# Editing an antibody Fv against a DUF6678 family protein

Our target was a DUF6678 family protein from Sphingomonadaceae, possibly just one domain of it.

Target sequence: MVDLNNELEKARRAVRRDYAGSLMSSTKWRETLTILGAMEPTIRRVAVKFVDANAPQQMQLPWLSTPHDFADSLEVGPFPLLSIEWMEIPSLVRFPRPNNVPAEDYIQDVTAIRAALERLGKKLPLENTPTGLKIMGHIAAYNQPTDN

Starting Fv, numbered sequentially along each chain: VH: EVQLQQSGPELVQPGASVKISCKTSGYTFSINVIHWVKQSHGKSLEWIGGISPRSGRTSYKQSFKDKATLTVDKSSSTAYMELNSLTSEDSAVYYCATKNGQYWGQGTLVTVSA VL: DILLTQSPAILSVSPGERVSFSCRASQSIYSYLHWFQQRINGSPRLLIEYATKLASGIPSRFSGSGSGTDFTLTINSVESEDIADYYCQQRYNLPFTFGSGTKLEIK

Predicted structure:
């Protein structure tokens, strides 16, 4: 568990440094992921932008884990819920296949997903985008785009 | 020190199954996803799938979905890959590896005799 | 599946020379690209993670650059122990995929 505590502290520092405020608590994220994980048809892909990353990561829907403030994933392993800057559920997922096999197109019904999330009765920071439904974790601070 | 020790080489007949083990030590088994990789003779590496030791959840490349089965035994810190219905196309070295490929097993040679 | 194209298939250089390995992705993978070395009869060894980060225990003569679709691994001054095959891997999206590799030979 020591390594997980380090990841949590790293995420807390990044949030304090780079963001103006939080829109999602761990409780809201846990409720959100529980609903998303129970959806039919299954949500097969999301994009997650982490607070200290330069770009979103494509992944399968994360699942709730221990410690309580963590989700788990196959792509990046466990991560703190507060490290989610935003998550987007794309309305169309294309699974390309090799050797001239046609791509598999998978529809994720973002209208139905939004409705399911709204049934929580809480104001969630949801944003429709041209490509899907976005859930905002933090409010970006004004920053210059490049630092090294 | 982190170590991934795989089971020894296998010589099998077509149609058989094999189960390759990957025993881990020197790190917390329950945190790190274990990935499996195939390398056919003289060819590139091919990702087979991964397994989360904590949850047992798996993901497979589509071409291996009906070929490989990934499991874990937390009590022995061991991951397993079973390959079924073996053909000569399955002859390869198989590796287990941790997240991002930081640590690799030594490889297990599987030879399917014609 | 995201295709990674490595070129050339074989690099042949003299000791002390600078050498660069190319990896090109079929779509943007941002910086989610890793480089591996595999010596004869050896397991793959992580050299560079996230396109530019030198892995623990790797000599500083190795470096990585690039983002998006075009990536480069560089050995600043080649040594005889660097005789190996070199692979790129993307971990941006499942399934994870590897390039076909580049063999480094020393003249």
């Amino acid at each position: 568990m020591v390594d997980l505590n380090n990841e949590l502290e790293k995420a807390r520092r990044a949030v304090r440094r780079d963001y103006a405020g939080s829109l999602m608590s761990s409780t809201k994220w846990r409720e959100t992921l529980t609903i998303l994980g129970a959806m039919e048809p299954t949500i097969r892909r999301v994009a997650v932008k982490f607070v200290d990353a330069n770009a979103p990561q494509q992944m399968q829907l994360p699942w709730l884990s221990t410690p309580h403030d963590f989700a788990d994933s196959l792509e990046v392993g466990p991560f703190p819920l507060l490290s989610i800057e935003w998550m987007e559920i794309p309305s169309l997922v294309r699974f390309p296949r090799p050797n001239n096999v046609p791509a598999e197109d998978y529809i994720q019904d973002v209208t139905a997903i939004r409705a399911a999330l709204e049934r929580l009765g809480k104001k969630l920071p949801l944003e429709n985008t041209p490509t899907g439904l976005k859930i905002m974790g933090h409010i970006a601070a004004y920053n210059q785009p490049t630092d090294n | 020190e982190v170590q991934l020790q795989q089971s020894g080489p296998e010589l099998v007949q077509p149609g058989a199954s094999v189960k390759i083990s990957c025993k881990t030590s020197g790190y917390t088994f329950s945190i790190n996803v274990i990935h499996w990789v195939k390398q056919s003779h003289g060819k590139s590496l091919e990702w087979i799938g991964g397994i989360s030791p904590r949850s047992g959840r798996t993901s497979y490349k589509q071409s291996f979905k009906d070929k490989a089965t990934l499991t874990v035994d937390k009590s022995s810190s061991t991951a397993y890959m079973e390959l079924n219905s073996l053909t000569s196309e399955d002859s390869a070295v198989y590796y287990c590896a941790t997240k991002n490929g930081q640590y690799w097993g030594q490889g297990t040679l599987v030879t399917v005799s014609a | 599946d995201i295709l990674l194209t490595q070129s050339p298939a074989i690099l042949s250089v003299s000791p002390g020379e600078r050498v660069s390995f190319s990896c090109r992705a079929s779509q943007s993978i941002y910086s989610y690209l890793h480089w591996f070395q595999q010596r004869i009869n050896g397991s793959p060894r992580l050299l560079i993670e996230y396109a530019t980060k030198l892995a623990s225990g790797i000599p500083s003569r190795f470096s990585g650059s690039g983002s998006g679709t075009d990536f480069t691994l560089t050995i600043n001054s080649v040594e005889s122990e660097d005789i190996a095959d070199y692979y790129c891997q993307q971990r941006y999206n499942l399934p994870f995929t590897f390039g076909s590799g580049t063999k480094l030979e020393i003249k």

Everything said here about structures and binding came from computational predictions, and none of it was measured.

## 1. Heavy-chain Val33→Leu + heavy-chain Gly50→Leu + light-chain Arg91→His

Carrying these edits, the Fv was predicted to be a far weaker binder than the reference, our best design so far, which here was the starting one. Heavy-chain Val33 in CDR-H1 had rested against target Leu74, and Gly50 in CDR-H2 had grazed it. In CDR-L3, the backbone of light-chain Arg91 had hydrogen-bonded to target Gln57. The mutant could not be placed reliably. Two leucines may have crowded Leu74, but we could not single out an edit.

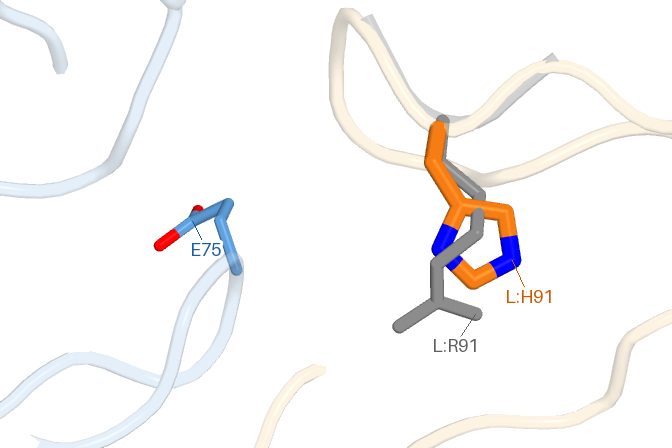
Light-chain Arg91→His overlaid on the earlier pose near target Glu75, with the old side chain gray, the new one orange and the target blue. Only one of the repeated predictions is pictured each time, with dashes for its possible hydrogen bonds; the description keeps to bonds found in a majority of the models.

## 2. Light-chain Phe96→Tyr

The binder with light-chain Phe96→Tyr was expected to bind much less avidly than the reference. This CDR-L3 ring had lain against target Glu75, and the mutant had no dependable pose. Tyrosine adds only a hydroxyl, so the ring's tip probably had no room or no partner for a polar group.

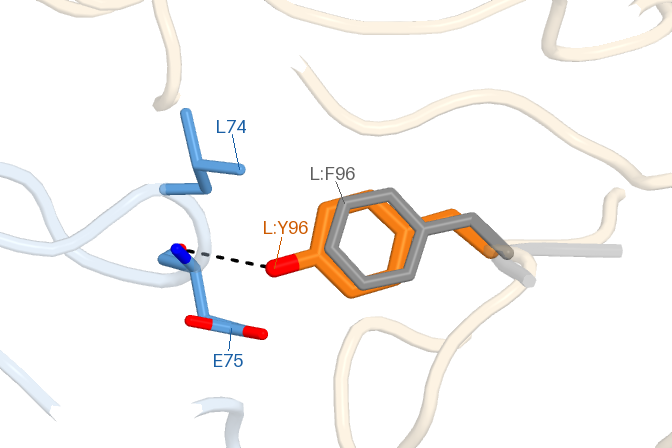
Light-chain Phe96→Tyr with target Leu74 and Glu75.

## 3. Heavy-chain Lys99→Phe

The heavy-chain Lys99→Phe form was modelled as gripping the target far less tightly. The CDR-H3 lysine had only brushed target Val76, and with phenylalanine the binding position became uncertain. A nearby valine might seem to invite a hydrophobic ring, but this spot apparently suited a flexible, positively charged side chain.

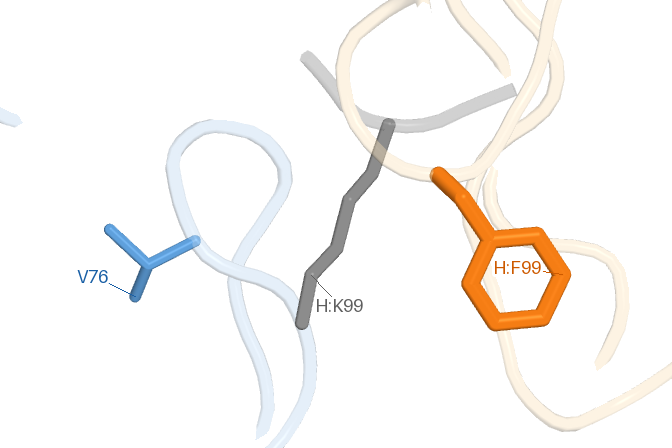
Heavy-chain Lys99→Phe overlaid on the earlier pose beside target Val76.

## 4. Heavy-chain Ile31→Asp

The heavy-chain Ile31→Asp mutant was built from the reference and was predicted to be by far the stronger binder. Both side chains at this CDR-H1 position contacted Leu4, in a target helix. What changed lay elsewhere: heavy-chain Tyr27 now met target Met1, and heavy-chain Lys99 settled against target Val76. Perhaps the compact, polar aspartate let the target's N-terminal stretch sit closer. This mutant became the reference.

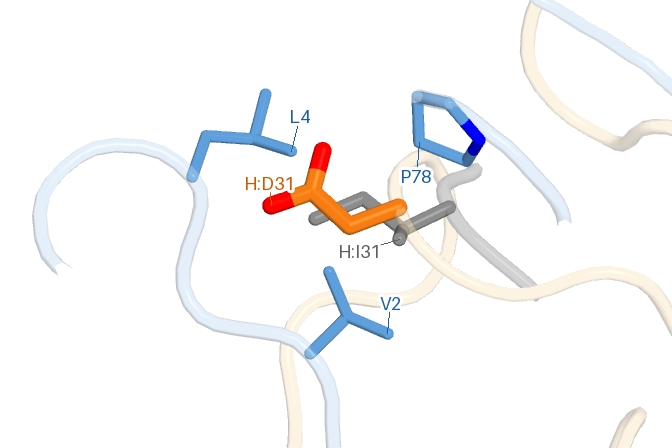
Heavy-chain Ile31→Asp with target Val2, Leu4 and Pro78.

## 5. Light-chain Tyr30→Ser

For light-chain Tyr30→Ser, the computed result was a large loss of binding relative to the reference. The CDR-L1 tyrosine had leaned on Ala55 in a target loop, which serine hardly reached. Light-chain Tyr32 gained hydrogen bonds to the target backbone at Pro56 and Gln57, while heavy-chain Ser52 lost contact with target Trp63. The new bonds apparently could not replace the ring's broad surface.

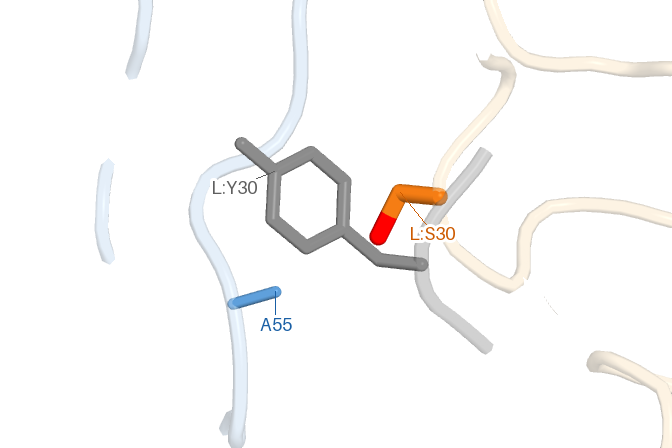
Light-chain Tyr30→Ser with target Ala55.

## 6. Light-chain Tyr32→Gly

Light-chain Tyr32→Gly greatly weakened predicted binding. This CDR-L1 tyrosine had done two jobs, covering target Ala55, Pro56 and Gln57 and hydrogen-bonding to the Ala55 backbone. Glycine has no side chain for either, which probably explains why no trustworthy complex emerged.

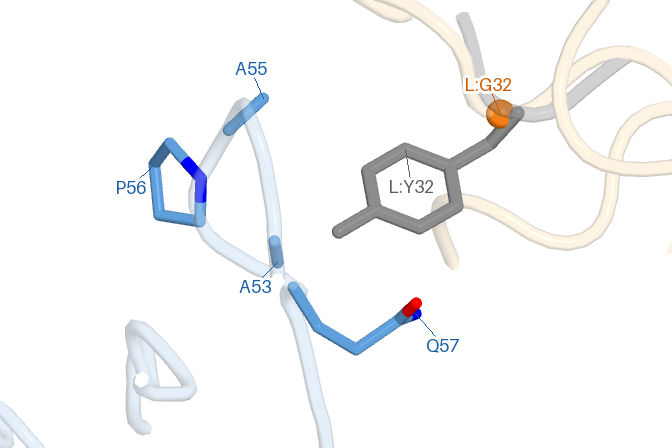
Light-chain Tyr32→Gly with target Ala53, Ala55, Pro56 and Gln57.

## 7. Heavy-chain Val33→Met + Ile51→Phe + Ser55→Lys

With these heavy-chain edits, the Fv was probably a much weaker binder than the reference, going by the prediction. Val33 had sat against target Leu74, while in CDR-H2 Ile51 had skimmed Leu74 and Ser55 had skimmed target Trp63. All three side chains grew, and the pose became unreliable. Crowding was again plausible, with the individual effects unresolved.

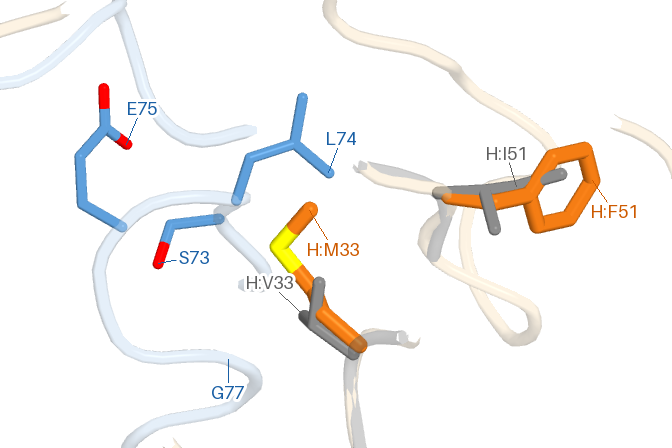
Heavy-chain Val33→Met + Ile51→Phe overlaid on the earlier pose near target Ser73, Leu74, Glu75 and Gly77.

## 8. Heavy-chain Arg54→Gln

The binder with heavy-chain Arg54→Gln was expected to bind far less avidly than the reference. Yet glutamine kept this CDR-H2 position's hydrogen bonds to the backbone and side chain of target Thr66. Farther away, heavy-chain Lys99 gained a bond to the target's Val76 backbone, light-chain Tyr32 stopped covering target Ala55 and Pro56, and light-chain Leu94 lost its backbone bond to target Arg45. Arginine's charge or reach may have steadied the whole pose, but the local contacts did not explain the loss.

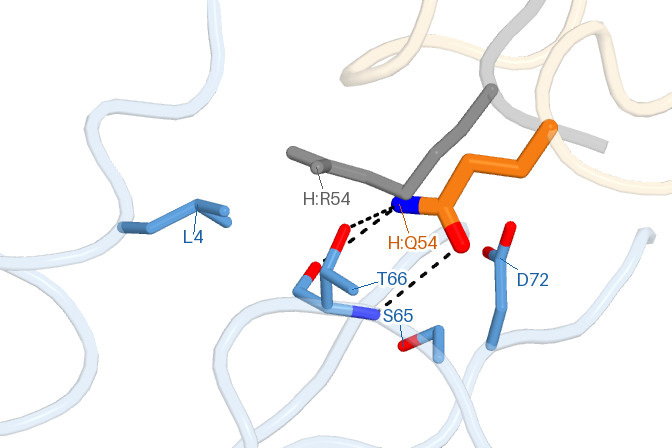
Heavy-chain Arg54→Gln with target Leu4, Ser65, Thr66 and Asp72.

## 9. Heavy-chain Gln102→Glu

The heavy-chain Gln102→Glu form gripped the target more tightly in the prediction. Glutamate kept this CDR-H3 position's hydrogen bond to the backbone of target Met1 and also nestled against that residue. Its negative charge may have suited the target's positive amino terminus, which might not be free in a longer protein. We carried the edit into the reference.

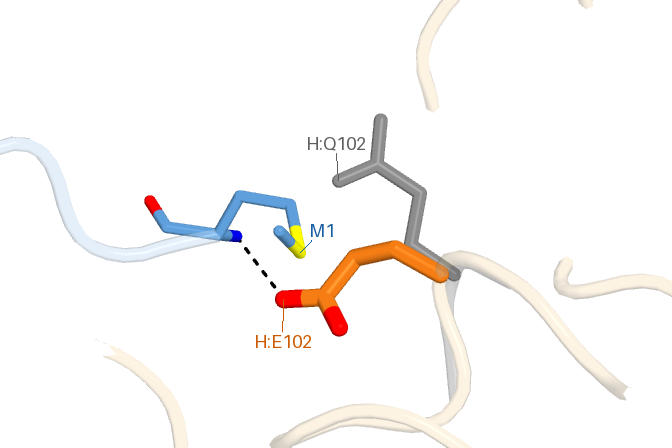
Heavy-chain Gln102→Glu with target Met1.

## 10. Heavy-chain Ile51→Trp

Built from that reference, the heavy-chain Ile51→Trp mutant was computed to be much the weaker binder. Tryptophan touched target Leu74 as faintly as isoleucine had. Heavy-chain Arg54 gained contact with target Pro78 but lost its packing and side-chain bond with target Thr66, and heavy-chain Asn32 left target Val2. The bulk probably distorted CDR-H2 without adding useful surface.

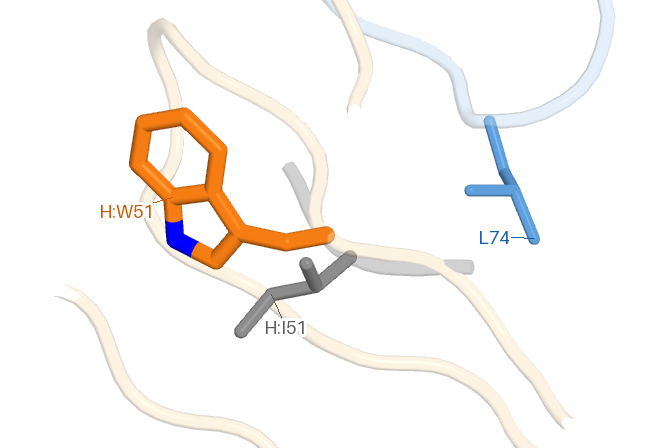
Heavy-chain Ile51→Trp with target Leu74.

## 11. Heavy-chain Lys99→Arg

For heavy-chain Lys99→Arg, the predicted result was rough parity in binding with the reference, which stayed in place. By now the lysine touched target Val2 and Val76 and hydrogen-bonded to the Val76 backbone. Arginine did the same, although heavy-chain Asn32 lost contact with Val2. Unlike phenylalanine, both offer a long stem with a hydrogen-bond donor at the tip, which seemed to be what counted.

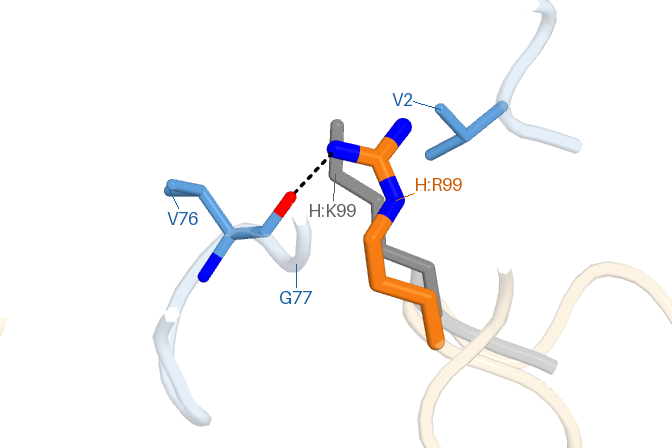
Heavy-chain Lys99→Arg with target Val2, Val76 and Gly77.

## 12. Light-chain Arg91→Tyr

Light-chain Arg91→Tyr weakened predicted binding. The hydrogen bond to target Gln57 survived, since it came from the binder's backbone. However, neighboring light-chain Tyr92 lost its own backbone bond to Gln57, and heavy-chain Glu102 no longer packed against target Met1. The ring added no contact and may have nudged CDR-L3 out of position.

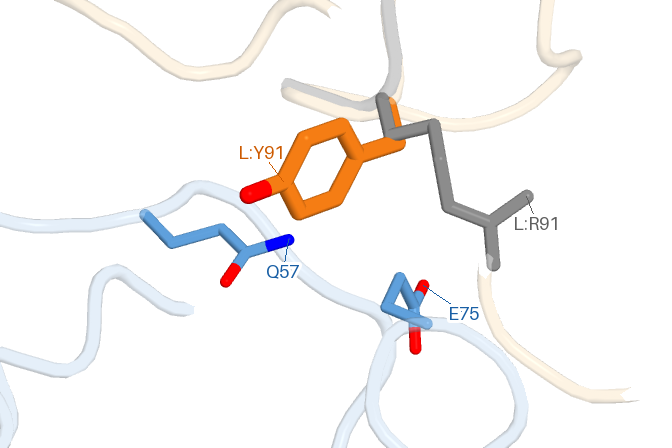
Light-chain Arg91→Tyr with target Gln57 and Glu75.

## 13. Light-chain Asn93→Ser

Carrying light-chain Asn93→Ser, the Fv was predicted to be a stronger binder than the reference. The CDR-L3 asparagine had touched Gln58, on a target strand, while hydrogen-bonding to target Arg45. Serine kept the contact and moved its bond to Gln58 itself. The shorter side chain may have fitted the strand better, enough to offset heavy-chain Glu102 losing its bond to target Met1. This became our reference.

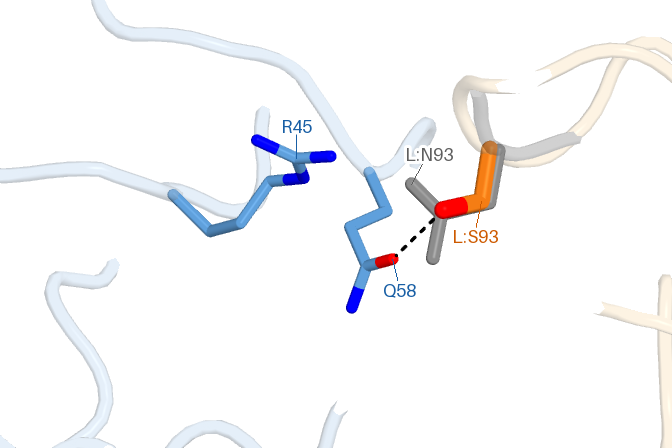
Light-chain Asn93→Ser with target Arg45 and Gln58.

## 14. Light-chain Tyr92→Leu

The binder with light-chain Tyr92→Leu was expected to bind less avidly than the reference. Tyrosine had spanned target Gln57 and Gln58, whereas leucine covered only Gln58. The backbone bond to Gln57 remained, another formed with Gln58, and heavy-chain Glu102 regained its bond to target Met1. But light-chain Ser93 lost its bond to Gln58, and light-chain Leu94 left target Gln60. A flat ring probably supported this stretch better than a branched side chain.

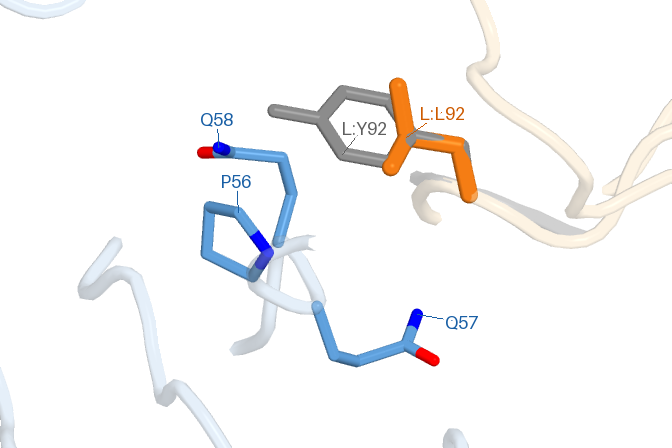
Light-chain Tyr92→Leu with target Pro56, Gln57 and Gln58.

## 15. Heavy-chain Lys99→Arg

On this newer background, the heavy-chain Lys99→Arg form was modelled as gripping the target about as tightly as the reference, and was not kept. Here lysine touched only target Val76, and arginine added contact with target Val2 and a bond to the Val76 backbone. Extra contacts did not automatically bring a predicted gain.

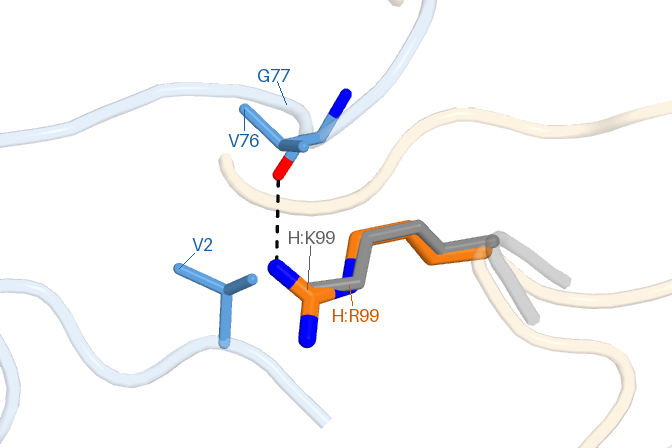
Heavy-chain Lys99→Arg beside target Val2, Val76 and Gly77.

## 16. Heavy-chain Lys99→Arg + light-chain Ser31→Asp + light-chain Arg91→Gly

This mutant, built from the same reference, was predicted to be the stronger binder and replaced it. Heavy-chain Arg99 made the same contacts as before. In CDR-L1, light-chain Asp31 hydrogen-bonded to target Asn54, where serine had held no lasting contact. Light-chain Gly91 kept the backbone bond to target Gln57 without any side chain.

Elsewhere, heavy-chain Val2 met target Met1, and heavy-chain Asp31 bonded to the target's Leu4 backbone while approaching the like charge of target Asp3. Heavy-chain Asn32 lost a bond to the target's Val2 backbone, and light-chain Leu94 left target Gln60. Since Arg99 alone had been neutral, the gain probably needed at least one light-chain edit, though we could not say which.

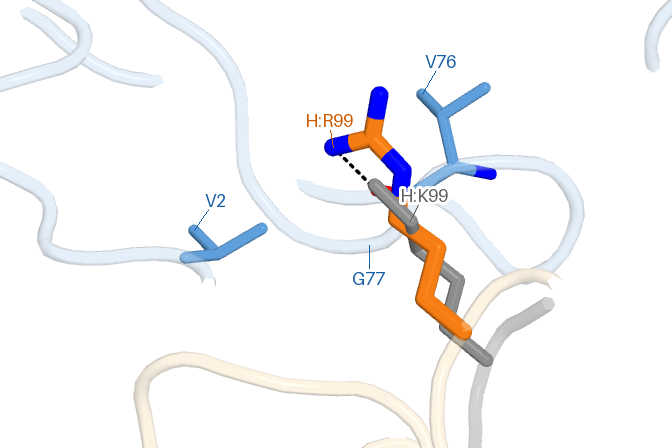
Heavy-chain Lys99→Arg in the combined mutant, with target Val2, Val76 and Gly77.

## 17. Heavy-chain Asp31→Phe + heavy-chain Arg57→Tyr + light-chain Tyr32→Leu

For this combination, the computed result was a large loss of binding relative to the reference. Heavy-chain Phe31 lay against target Asp3 and Leu4, removing the charge repulsion but also the bond to Leu4. In CDR-H2, heavy-chain Tyr57 kept arginine's contact with target Trp63 and added target Leu74. Light-chain Leu32 lost tyrosine's bond to target Ala55 and scarcely reached Ala55, Pro56 or Gln57.

Light-chain Tyr92 traded packing against Gln57 for a backbone bond, and heavy-chain Val2 and Glu102 both let go of target Met1. Earlier mutants made the edits at heavy-chain 31 and light-chain 32 likely suspects, but neither was isolated here.

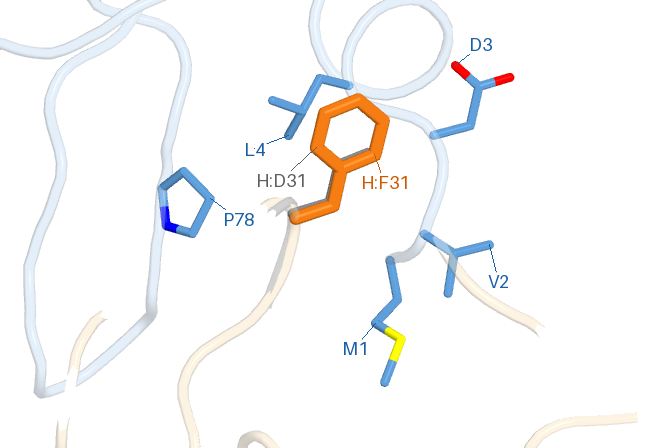
Heavy-chain Asp31→Phe with target Met1, Val2, Asp3, Leu4 and Pro78.

## What this target wanted from a binder

The best design overall was mutant 16, with heavy-chain Ile31→Asp + Lys99→Arg + Gln102→Glu and light-chain Ser31→Asp + Arg91→Gly + Asn93→Ser. It had a confidently modelled interface and was predicted to bind far better than the starting Fv.

Final sequence: VH: EVQLQQSGPELVQPGASVKISCKTSGYTFSDNVIHWVKQSHGKSLEWIGGISPRSGRTSYKQSFKDKATLTVDKSSSTAYMELNSLTSEDSAVYYCATRNGEYWGQGTLVTVSA VL: DILLTQSPAILSVSPGERVSFSCRASQSIYDYLHWFQQRINGSPRLLIEYATKLASGIPSRFSGSGSGTDFTLTINSVESEDIADYYCQQGYSLPFTFGSGTKLEIK

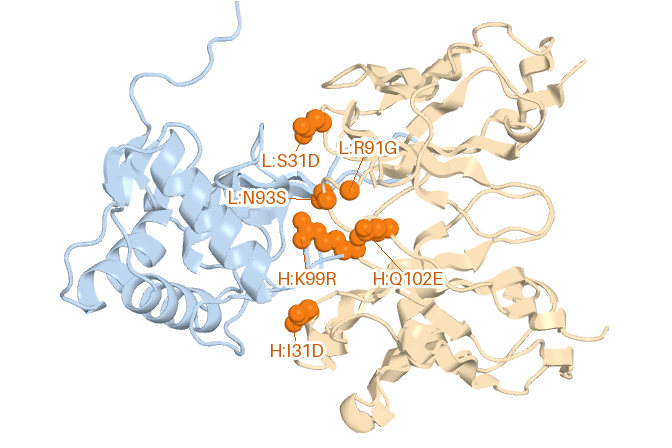
The whole final complex, with the target pale blue, the binder pale orange and side chains that differ from the start as orange spheres.

On the heavy chain, the predictions favored acidic residues at 31 and 102 beside the target's N-terminal stretch, lysine or arginine at 99 against target Val76, and arginine at 54 by target Thr66. The best design also kept compact Val33 against target Leu74, and Ser52, Ser55 and Arg57 around target Trp63.

On the light chain, they favored tyrosines at 30, 32 and 92 along target Ala55 to Gln58, a small hydroxyl at 93 for Gln58, and phenylalanine at 96 against target Glu75. Asp31 and Gly91 were supported only in combination.

The predictions argued against trimming those light-chain tyrosines, adding a hydroxyl to light-chain Phe96, placing rings at light-chain 91 or heavy-chain 99, and adding bulk around target Leu74.